The starting design is an antibody Fv that sits on a uracil-DNA glycosylase-like domain-containing protein from the Patescibacteria group, mostly through its heavy-chain loops.

Target: MNKLLKLRDKIINEFYVKDWREVWFFPQFKNIKGVEKVKGYLGTDPIVFLSINPSYGSYPSPADIFYYENLQQQGFANAHLTDLFKVKIKNDEVDETLANKSELARAIKLLNEELEIIKPKLVVAVGKRHKKLYESVIGNKYPVYLIPHYSQRYNDNTKQKQFRSALRAVKVKYEKL

Starting design: VH: QVQLVQSGAEVKKPGSSVKVSCKASGGSSRSLLVSWVRQAPGQGLEWMGWIFFSSGETNYAQKFQGRVIITADESSNTAYMELNSLKSEDTAVYYCAKLKVERTSEEPGSFAFYVQIWGQGTMVTVSS VL: DIVLTQTPLSLPVSLGDQASISCRSSQSLDGSDGNTYLHWYLQKPGQSPKLLIYKVSNRASGVPDRFSGSGSGTDFTLKISRVEAEDLGVYFCSQGSRDGPFTFGAGTKLELK

Structure prediction before any mutation:
């Protein structure tokens, strides 16, 4: 806990976040029924849910709430939730950030510091579009399991079922470790 | 929406230098990638180089390596292109341009760039 | 370096004509992602270039549907189904990547007969 808070302060002060309370990897879910136990970045269980970047718009979005509800229901309320890039990036600007070698190297360094604190048994990579990136960044040190991203069409019954099914498979895999 | 506004026209003598500015408005400087492209009178387009605002990383066309310096000031959202040792052949309109980036494969590090937004251009005339 | 060869360099037309402009690349512009990374710009007289079409066939915002692009690999075509006065100017094909130089075709001037 103390090391994780210290790294959070480093990220806030040195690099990114004027309004860190609005970034989902530092969540405060006051008065939001069904997700109030989700710890986000402050989760300390040895399972990490990793995405490329935080949601750009207002936080939490309906898609974020769907994600957190499913995490809580499956026993992942104390999982560590984080992103490769610790700052909001517009969806259509992610490739600009990935192409910036210096920015990517800094993000990887911070993520490695974060993972050394958590020491995860499993890293769950959220979003299949970035499979090779996740494998190249962390796949040599930690087991990586990919799931579909929750934000595409969170209100589409088929995509919701696919996400829930993937999350149940994560639970089975994690419990065997 | 990003908009690019360039500094005004300049008249220079051979052997001197010019520094053209390009102010970006709108958007975030963190993801800004700006290129410089020139066009001599009656001629086509010629890429000079690009810069990432947040890191200062640059790439220069081989023809201009050693003569061009591209910089950015993130606090003012302004890119600069300085061309040294000017010759009459450097008479051209100089454009700044905001690049769009797209990943071209599942492999990390493979990207295509294209111009999304052009500045209005800056005429630089080199004459004795 | 990837060389882009445009033909024709000058294309005289009457208003209402169909116009077709060719761009040939010295190397394939296909990505392994299934997309092809060839772009078109229009420079109207006295103006900056503007993005017209990106990734072969995608029209930029505000570009009318009389403009269409096609092709893959090394051979590309820009078509205008009915030329209007506002379409006159110079058309450039282009490619660029993170690790290579940007290159442009020499341009095709669309002009009245």
């Amino acid at each position: 806990m103390n090391k994780l808070l210290k790294l959070r302060d480093k990220i806030i002060n040195e690099f990114y976040v004027k309004d860190w309370r609005e970034v989902w990897f530092f969540p405060q879910f006051k008065n939001i029924k069904g997700v109030e136990k989700v710890k986000g970045y402050l989760g300390t269980d040895p399972i990490v849910f990793l995405s490329i970047n935080p949601s750009y718009g207002s936080y939490p979005s309906p898609a974020d709430i769907f994600y957190y509800e499913n995490l809580q229901q499956q026993g992942f309320a104390n999982a560590h939730l984080t992103d490769l890039f610790k700052v909001k990036i517009k969806n259509d600007e992610v490739d600009e950030t990935l192409a910036n070698k210096s920015e990517l190297a800094r993000a990887i360094k911070l993520l490695n510091e974060e993972l050394e604190i958590i020491k995860p048994k499993l890293v769950v990579a959220v979003g299949k579009r970035h499979k090779k990136l996740y494998e190249s960044v962390i796949g040599n040190k930690y087991p990586v399991y990919l799931i579909p991203h929750y934000s595409q069409r969170y209100n589409d019954n088929t995509k919701q079922k696919q996400f829930r099914s993937a999350l149940r498979a994560v639970k089975v895999k994690y419990e065997k470790l | 929406q990003v908009q690019l506004v360039q500094s005004g026209a300049e008249v220079k003598k051979p052997g001197s230098s010019v520094k053209v500015s390009c102010k970006a408005s709108g958007g975030s400087s963190r993801s800004l990638l700006v290129s410089w492209v020139r066009q001599a009178p009656g001629q086509g387009l010629e890429w000079m180089g690009w810069i990432f605002f947040s890191s200062g990383e640059t790439n220069y066309a081989q023809k201009f390596q050693g003569r061009v310096i591209i910089t950015a000031d993130e606090s003012s959202n302004t890119a600069y292109m300085e061309l040294n040792s000017l010759k009459s052949e450097d008479t051209a309109v100089y454009y700044c341009a905001k690049l769009k980036v797209e990943r071209t494969s599942e492999e990390p590090g493979s990207f295509a760039f294209y111009v999304q937004i052009w500045g209005q251009g800056t005429m630089v005339t080199v004459s004795s | 370096d990837i060389v882009l060869t445009q033909t024709p360099l000058s294309l005289p037309v009457s208003l209402g004509d169909q116009a077709s402009i060719s761009c040939r690349s010295s190397q394939s512009l296909d990505g392994s992602d299934g997309n092809t990374y060839l772009h078109w710009y229009l420079q109207k007289p006295g103006q900056s270039p503007k993005l017209l079409i990106y990734k072969v066939s995608n029209r930029a915002s505000g570009v009318p549907d009389r403009f269409s692009g096609s092709g893959s690999g090394t051979d590309f075509t820009l078509k205008i189904s009915r030329v209007e006065a506002e379409d006159l100017g110079v058309y450039f094909c282009s490619q660029g990547s993170r690790d290579g130089p940007f290159t442009f075709g020499a341009g095709t001037k669309l002009e009245l007969k």

All structures and binding outcomes here are computed predictions, not measurements. Numbering is sequential along each chain. Binder residues are marked heavy or light, and unmarked residues belong to the target.

Heavy CDR-H3 runs along the helix carrying D95 to A99 and reaches R129, H130 and K132. CDR-H2 meets N100, CDR-H1 meets E93 and E103, and light R98 rests on A99 and K101. This design is the initial incumbent, and each variant is built on and compared with the incumbent of the moment.

Variant 1 is heavy E57Q/S105D/E106D. Heavy E57, in CDR-H2, grazes N100, K101 and S102. In CDR-H3, heavy S105 has no steady contact and heavy E106 lies against K132. The variant is predicted to impair binding severely. No reliable pose emerges, so there are no new contacts to explain the loss.

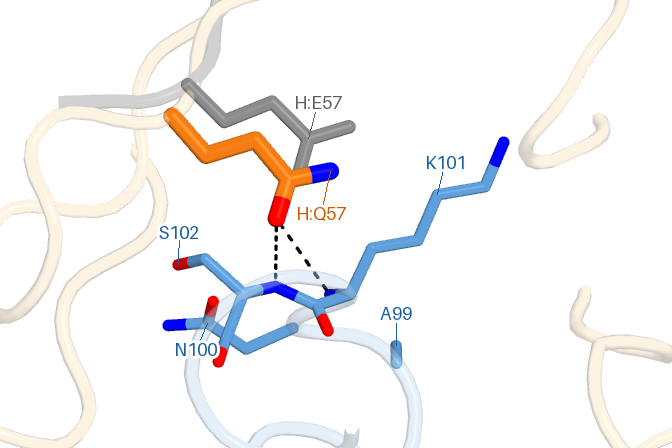
Heavy E57Q near target A99 to S102, with the old side chain gray, the new one orange and target residues blue. Only one of the repeated predictions is pictured each time, with dashes for its possible hydrogen bonds; some don't hold up in repeat predictions, and the text doesn't count them.

Variant 2 is heavy E57Q/E102V/R103Y. Heavy E57 and E102 make only glancing contact, the latter with D95. Heavy R103 hydrogen-bonds to D95, H130 and the R129 backbone, though its charge sits near that of R129. The set is expected to hurt badly. The pose is uncertain, and no single edit can be blamed.

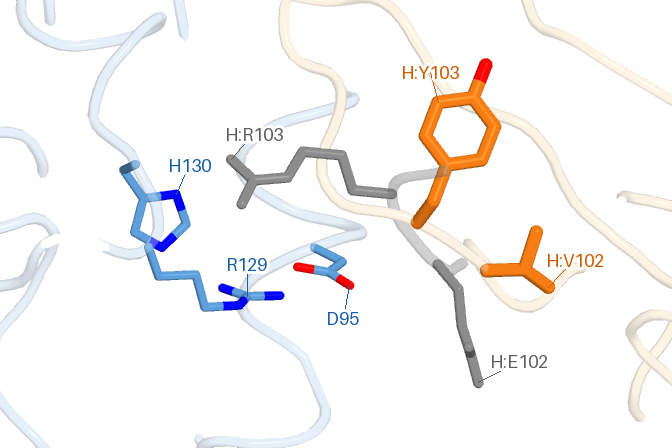
Heavy R103Y and E102V with target D95, R129 and H130.

Variant 3, heavy E57Q/R103Y/V115I, changes the same peripheral glutamate and hydrogen-bonding arginine, plus a CDR-H3 valine with no steady contact. Again binding is predicted to be greatly impaired, with no dependable pose. Heavy E57Q/R103Y is common to both losses but has not been tested alone.

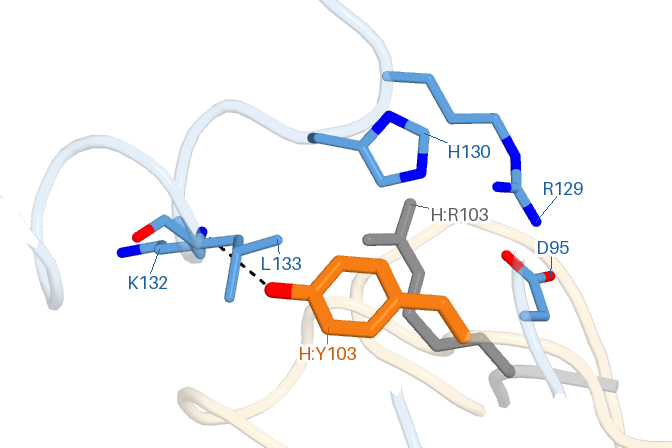
Heavy R103Y with target D95, R129, H130, K132 and L133.

Variant 4 is heavy F52Y/P108L/F111L. Heavy F52 covers A99 and N100, heavy P108 touches K132, and heavy F111 covers L98 and A99. This is expected to hurt greatly. The complex has no settled arrangement, perhaps because both rings over A99 change while the loop loses a stiffening proline.

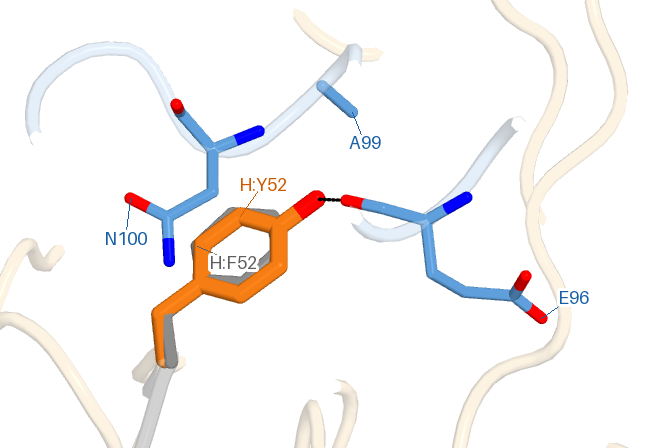
Heavy F52Y with target E96, A99 and N100.

Variant 5 is heavy R30H/F52M/V101L. Heavy R30 forms a salt bridge with E103 and contacts F15 and V87, heavy F52 covers A99 and N100, and heavy V101 fits against D95 and E96. The edits are predicted to impair binding sharply. Without a trustworthy pose, one can only suspect that the shorter, mostly neutral histidine loses the bridge or that the altered hydrophobes fit poorly.

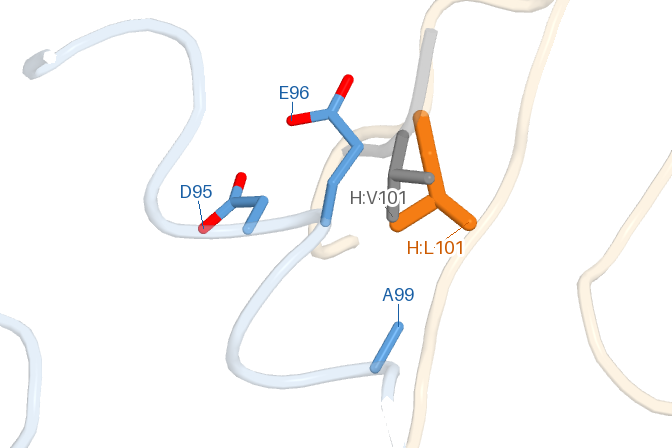
Heavy V101L with target D95, E96 and A99.

Variant 6 is heavy S31T/K100N/V101I. Heavy S31 hydrogen-bonds to E93. Heavy K100 pairs with E96 and bonds to the D92 backbone, next to heavy V101 on the helix. The combination is expected to hurt considerably, and its placement is unresolved. Removing a positive charge from this acidic patch is a plausible cause.

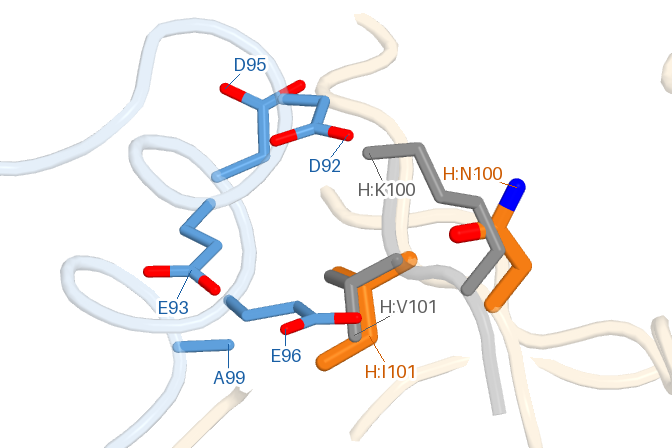
Heavy V101I and K100N with target D92, E93, D95, E96 and A99.

Variant 7, heavy S31N/F52R/E107R, replaces the serine at E93, the ring over A99 and a glutamate salt-bridged to K132. Binding is predicted to be heavily impaired. No firm pose results, but arginines would put charge on a small nonpolar patch and beside a lysine, both likely unfavorable.

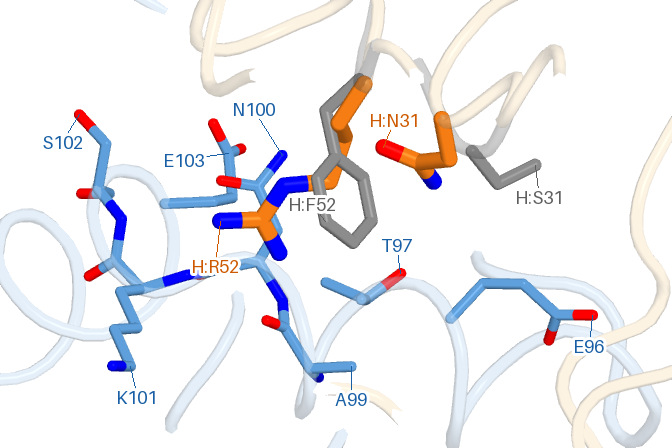
Heavy F52R and S31N, laid onto the earlier design's pose, with target E96, T97 and A99 to E103.

Variant 8 is heavy F52I/L99F/E107N. Besides the ring over A99 and the bridge to K132, it changes heavy L99, which skims E96. It is expected to hurt substantially. Heavy I52 keeps N100 but loses A99, heavy F99 still only skims E96, and heavy N107 hydrogen-bonds to K132. Heavy S31 leaves E93 and heavy S54 loses its bond to N100. New contacts, including a salt bridge from heavy K98 to E96, apparently do not compensate.

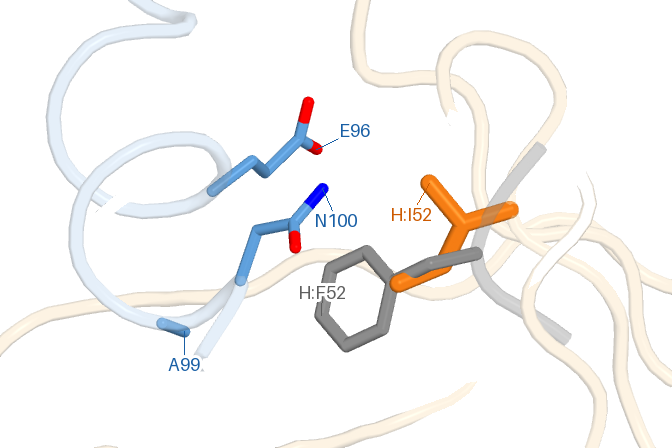
Heavy F52I with target E96, A99 and N100.

Variant 9 is heavy R103Y/S105D with light R98L. Heavy R103 lies near R129 and heavy S105 has no steady partner. Light R98 bonds to the A99 backbone, close to the like charge of K101. The variant is predicted to improve binding and becomes the incumbent. Heavy Y103 lies against D95, L98 and H130, with hydrogen bonds to D95, R129 and L133. Heavy D105 bonds to the K131 and K132 backbone, where a carboxylate suits the start of a helix. Light L98 only brushes A99, and heavy E57 gains a salt bridge to K101. Less positive charge near basic residues probably helps, though both heavy edits also appeared in losing sets, so context matters.

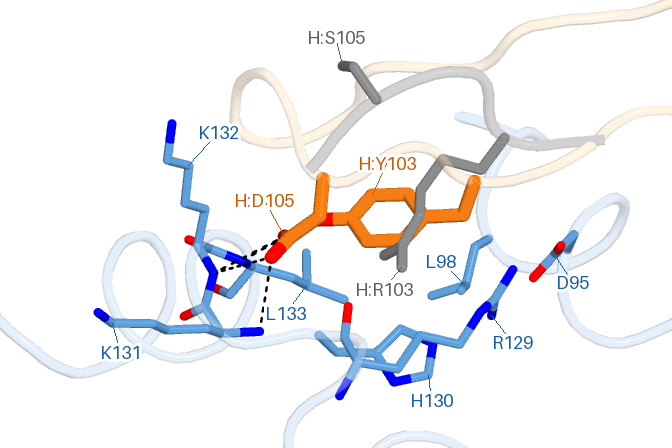
Heavy R103Y and S105D with target D95, L98 and R129 to L133.

Variant 10 is heavy S54G/Y103R/E106Q. Heavy S54 hydrogen-bonds to N100, heavy Y103 spans D95, L98 and H130, and the heavy E106 backbone bonds to K132. This is expected to hurt markedly, and the pose becomes unreliable. Losing the serine hydroxyl and making the loop more positive near R129 and K132 may both contribute.

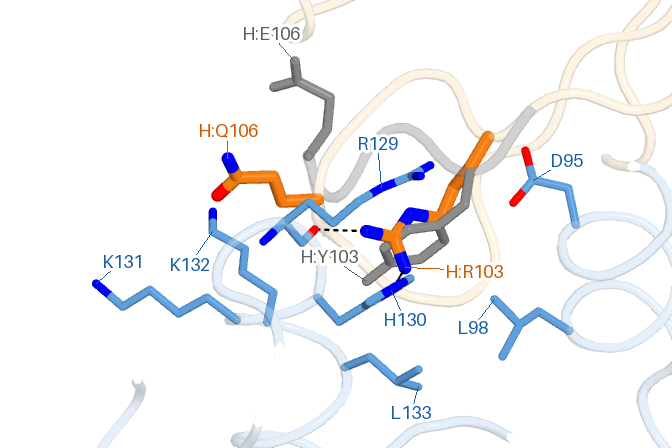
Heavy Y103R and E106Q with target D95, L98 and R129 to L133.

Variant 11 is heavy F52L/D105G/E106S. Heavy F52 now touches E96 as well as A99 and N100, while both acidic residues engage K132. The edits are predicted to impair binding by a wide margin. Heavy L52 retains only N100, heavy G105 and S106 merely graze K132, and heavy Y103 slips off L98. The smaller side chains seem to loosen the hold on both helices.

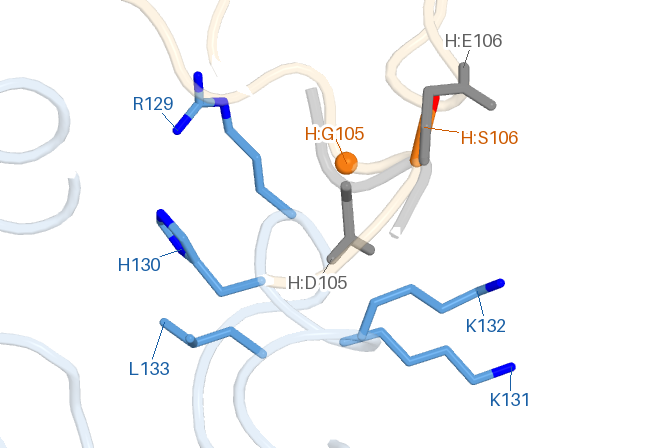
Heavy D105G and E106S with target R129 to L133.

Variant 12 is heavy L33V/F53L/E102V. Heavy L33 in CDR-H1 and heavy F53 in CDR-H2 have no steady contacts, and heavy E102 brushes D95. The set is expected to help and is carried forward as the incumbent. Heavy V33 grazes E96, heavy V102 grazes D95 and R129, and heavy L53 remains without a partner. These contacts do not explain the gain, although removing an acid near D95 could contribute.

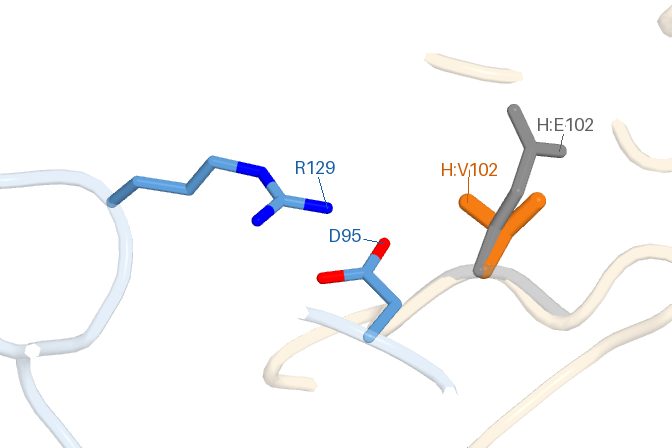
Heavy E102V with target D95 and R129.

Variant 13 is heavy E57Q/D105S with light F102I. Heavy E57 pairs with K101, heavy D105 bonds to the K131 and K132 backbone, and light F102 has no steady contact. The variant is predicted to impair binding. Heavy Q57 trades the salt bridge for a bond to the K101 backbone. Heavy S105 bonds to the R129 backbone instead, and heavy Y103 again leaves L98, suggesting that the aspartate helps position the loop.

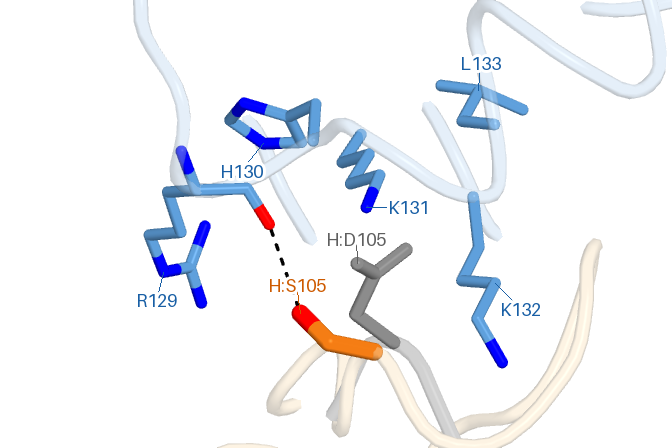
Heavy D105S with target R129 to L133.

Variant 14 is heavy V33I/S55T/V101T. Heavy V33 skims E96, heavy S55 skims N100 and S102, and heavy V101 rests on E96 with a backbone hydrogen bond. The edits are expected to hurt. Heavy I33 adds little, heavy T55 packs against S102, and heavy T101 gains hydrogen bonds to E96. However, heavy E106 loses its bond to K132 and heavy P108 leaves S136, so local gains may come at the expense of the loop tip.

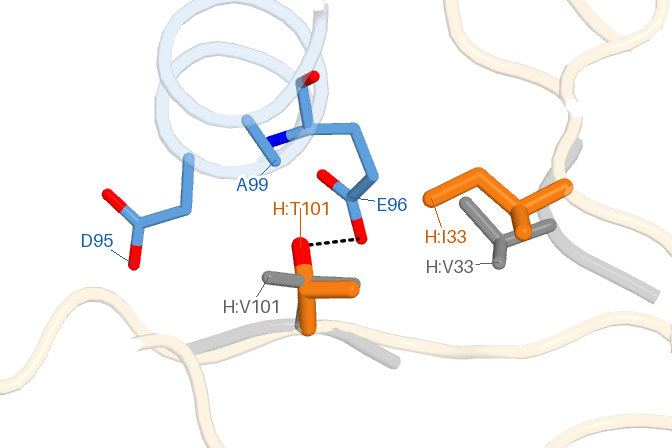
Heavy V101T and V33I with target D95, E96 and A99.

Variant 15 is heavy E57Q/E107D/A112I. Heavy E57 is salt-bridged to K101, heavy E107 by now only grazes K132, and heavy A112 has no steady contact. This is predicted to improve binding and becomes the incumbent. Heavy Q57 bonds to the K101 backbone, heavy D107 stays marginal, heavy I112 finds no target partner, and heavy D105 adds contact with R129. The cause is unclear, but heavy E57Q, seen in several losing sets, is evidently tolerated here.

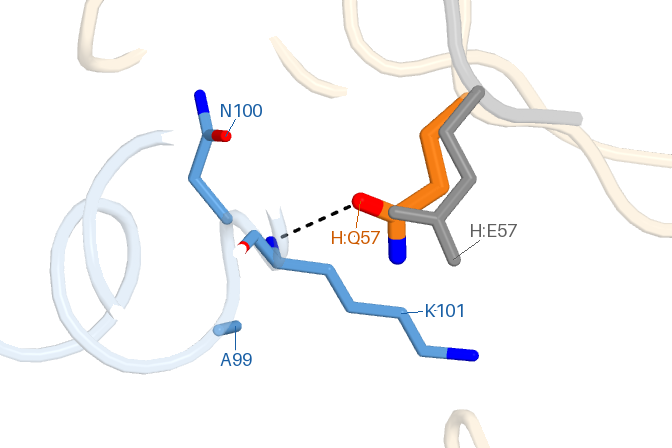
Heavy E57Q with target A99, N100 and K101.

Variant 15 is the best design overall, predicted to bind far better than the start and with a confidently modelled interface. It carries heavy L33V/F53L/E57Q/E102V/R103Y/S105D/E107D/A112I and light R98L.

Final design: VH: QVQLVQSGAEVKKPGSSVKVSCKASGGSSRSLVVSWVRQAPGQGLEWMGWIFLSSGQTNYAQKFQGRVIITADESSNTAYMELNSLKSEDTAVYYCAKLKVVYTDEDPGSFIFYVQIWGQGTMVTVSS VL: DIVLTQTPLSLPVSLGDQASISCRSSQSLDGSDGNTYLHWYLQKPGQSPKLLIYKVSNRASGVPDRFSGSGSGTDFTLKISRVEAEDLGVYFCSQGSLDGPFTFGAGTKLELK

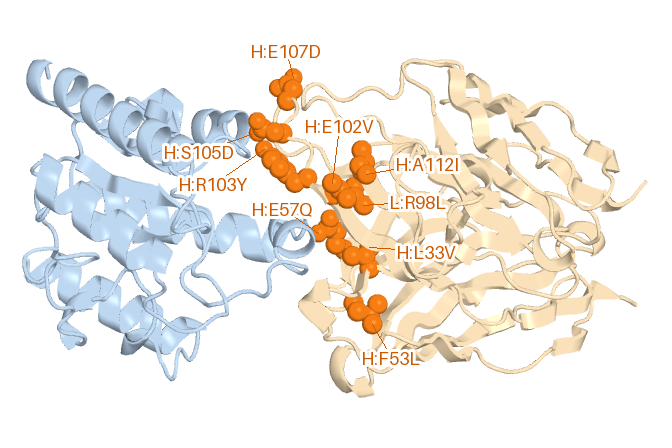
The whole final complex, with the target pale blue, the binder pale orange and side chains that differ from the start as orange spheres.

The predictions favor a heavy-chain interface that matches the target patch by patch, though no edit was tested alone. The acidic side takes lysine at heavy 100 for E96, arginine at heavy 30 for E103, and small polar residues at heavy 28 and 31 for E93. The helix around L98 and A99 takes phenylalanines at heavy 52 and 111, with valine at heavy 101 against E96. Every set replacing heavy F52 or V101 fared worse. Serine at heavy 54 and glutamine at heavy 57 supply hydrogen bonds to N100 and K101.

Toward R129 to S136, the favored combination is tyrosine at heavy 103, aspartate at heavy 105 and proline at heavy 108. The predictions argue against positive charge near K101, R129 or K132, against shrinking heavy D105, and against adding local hydrogen bonds at the cost of the CDR-H3 tip's hold on the target.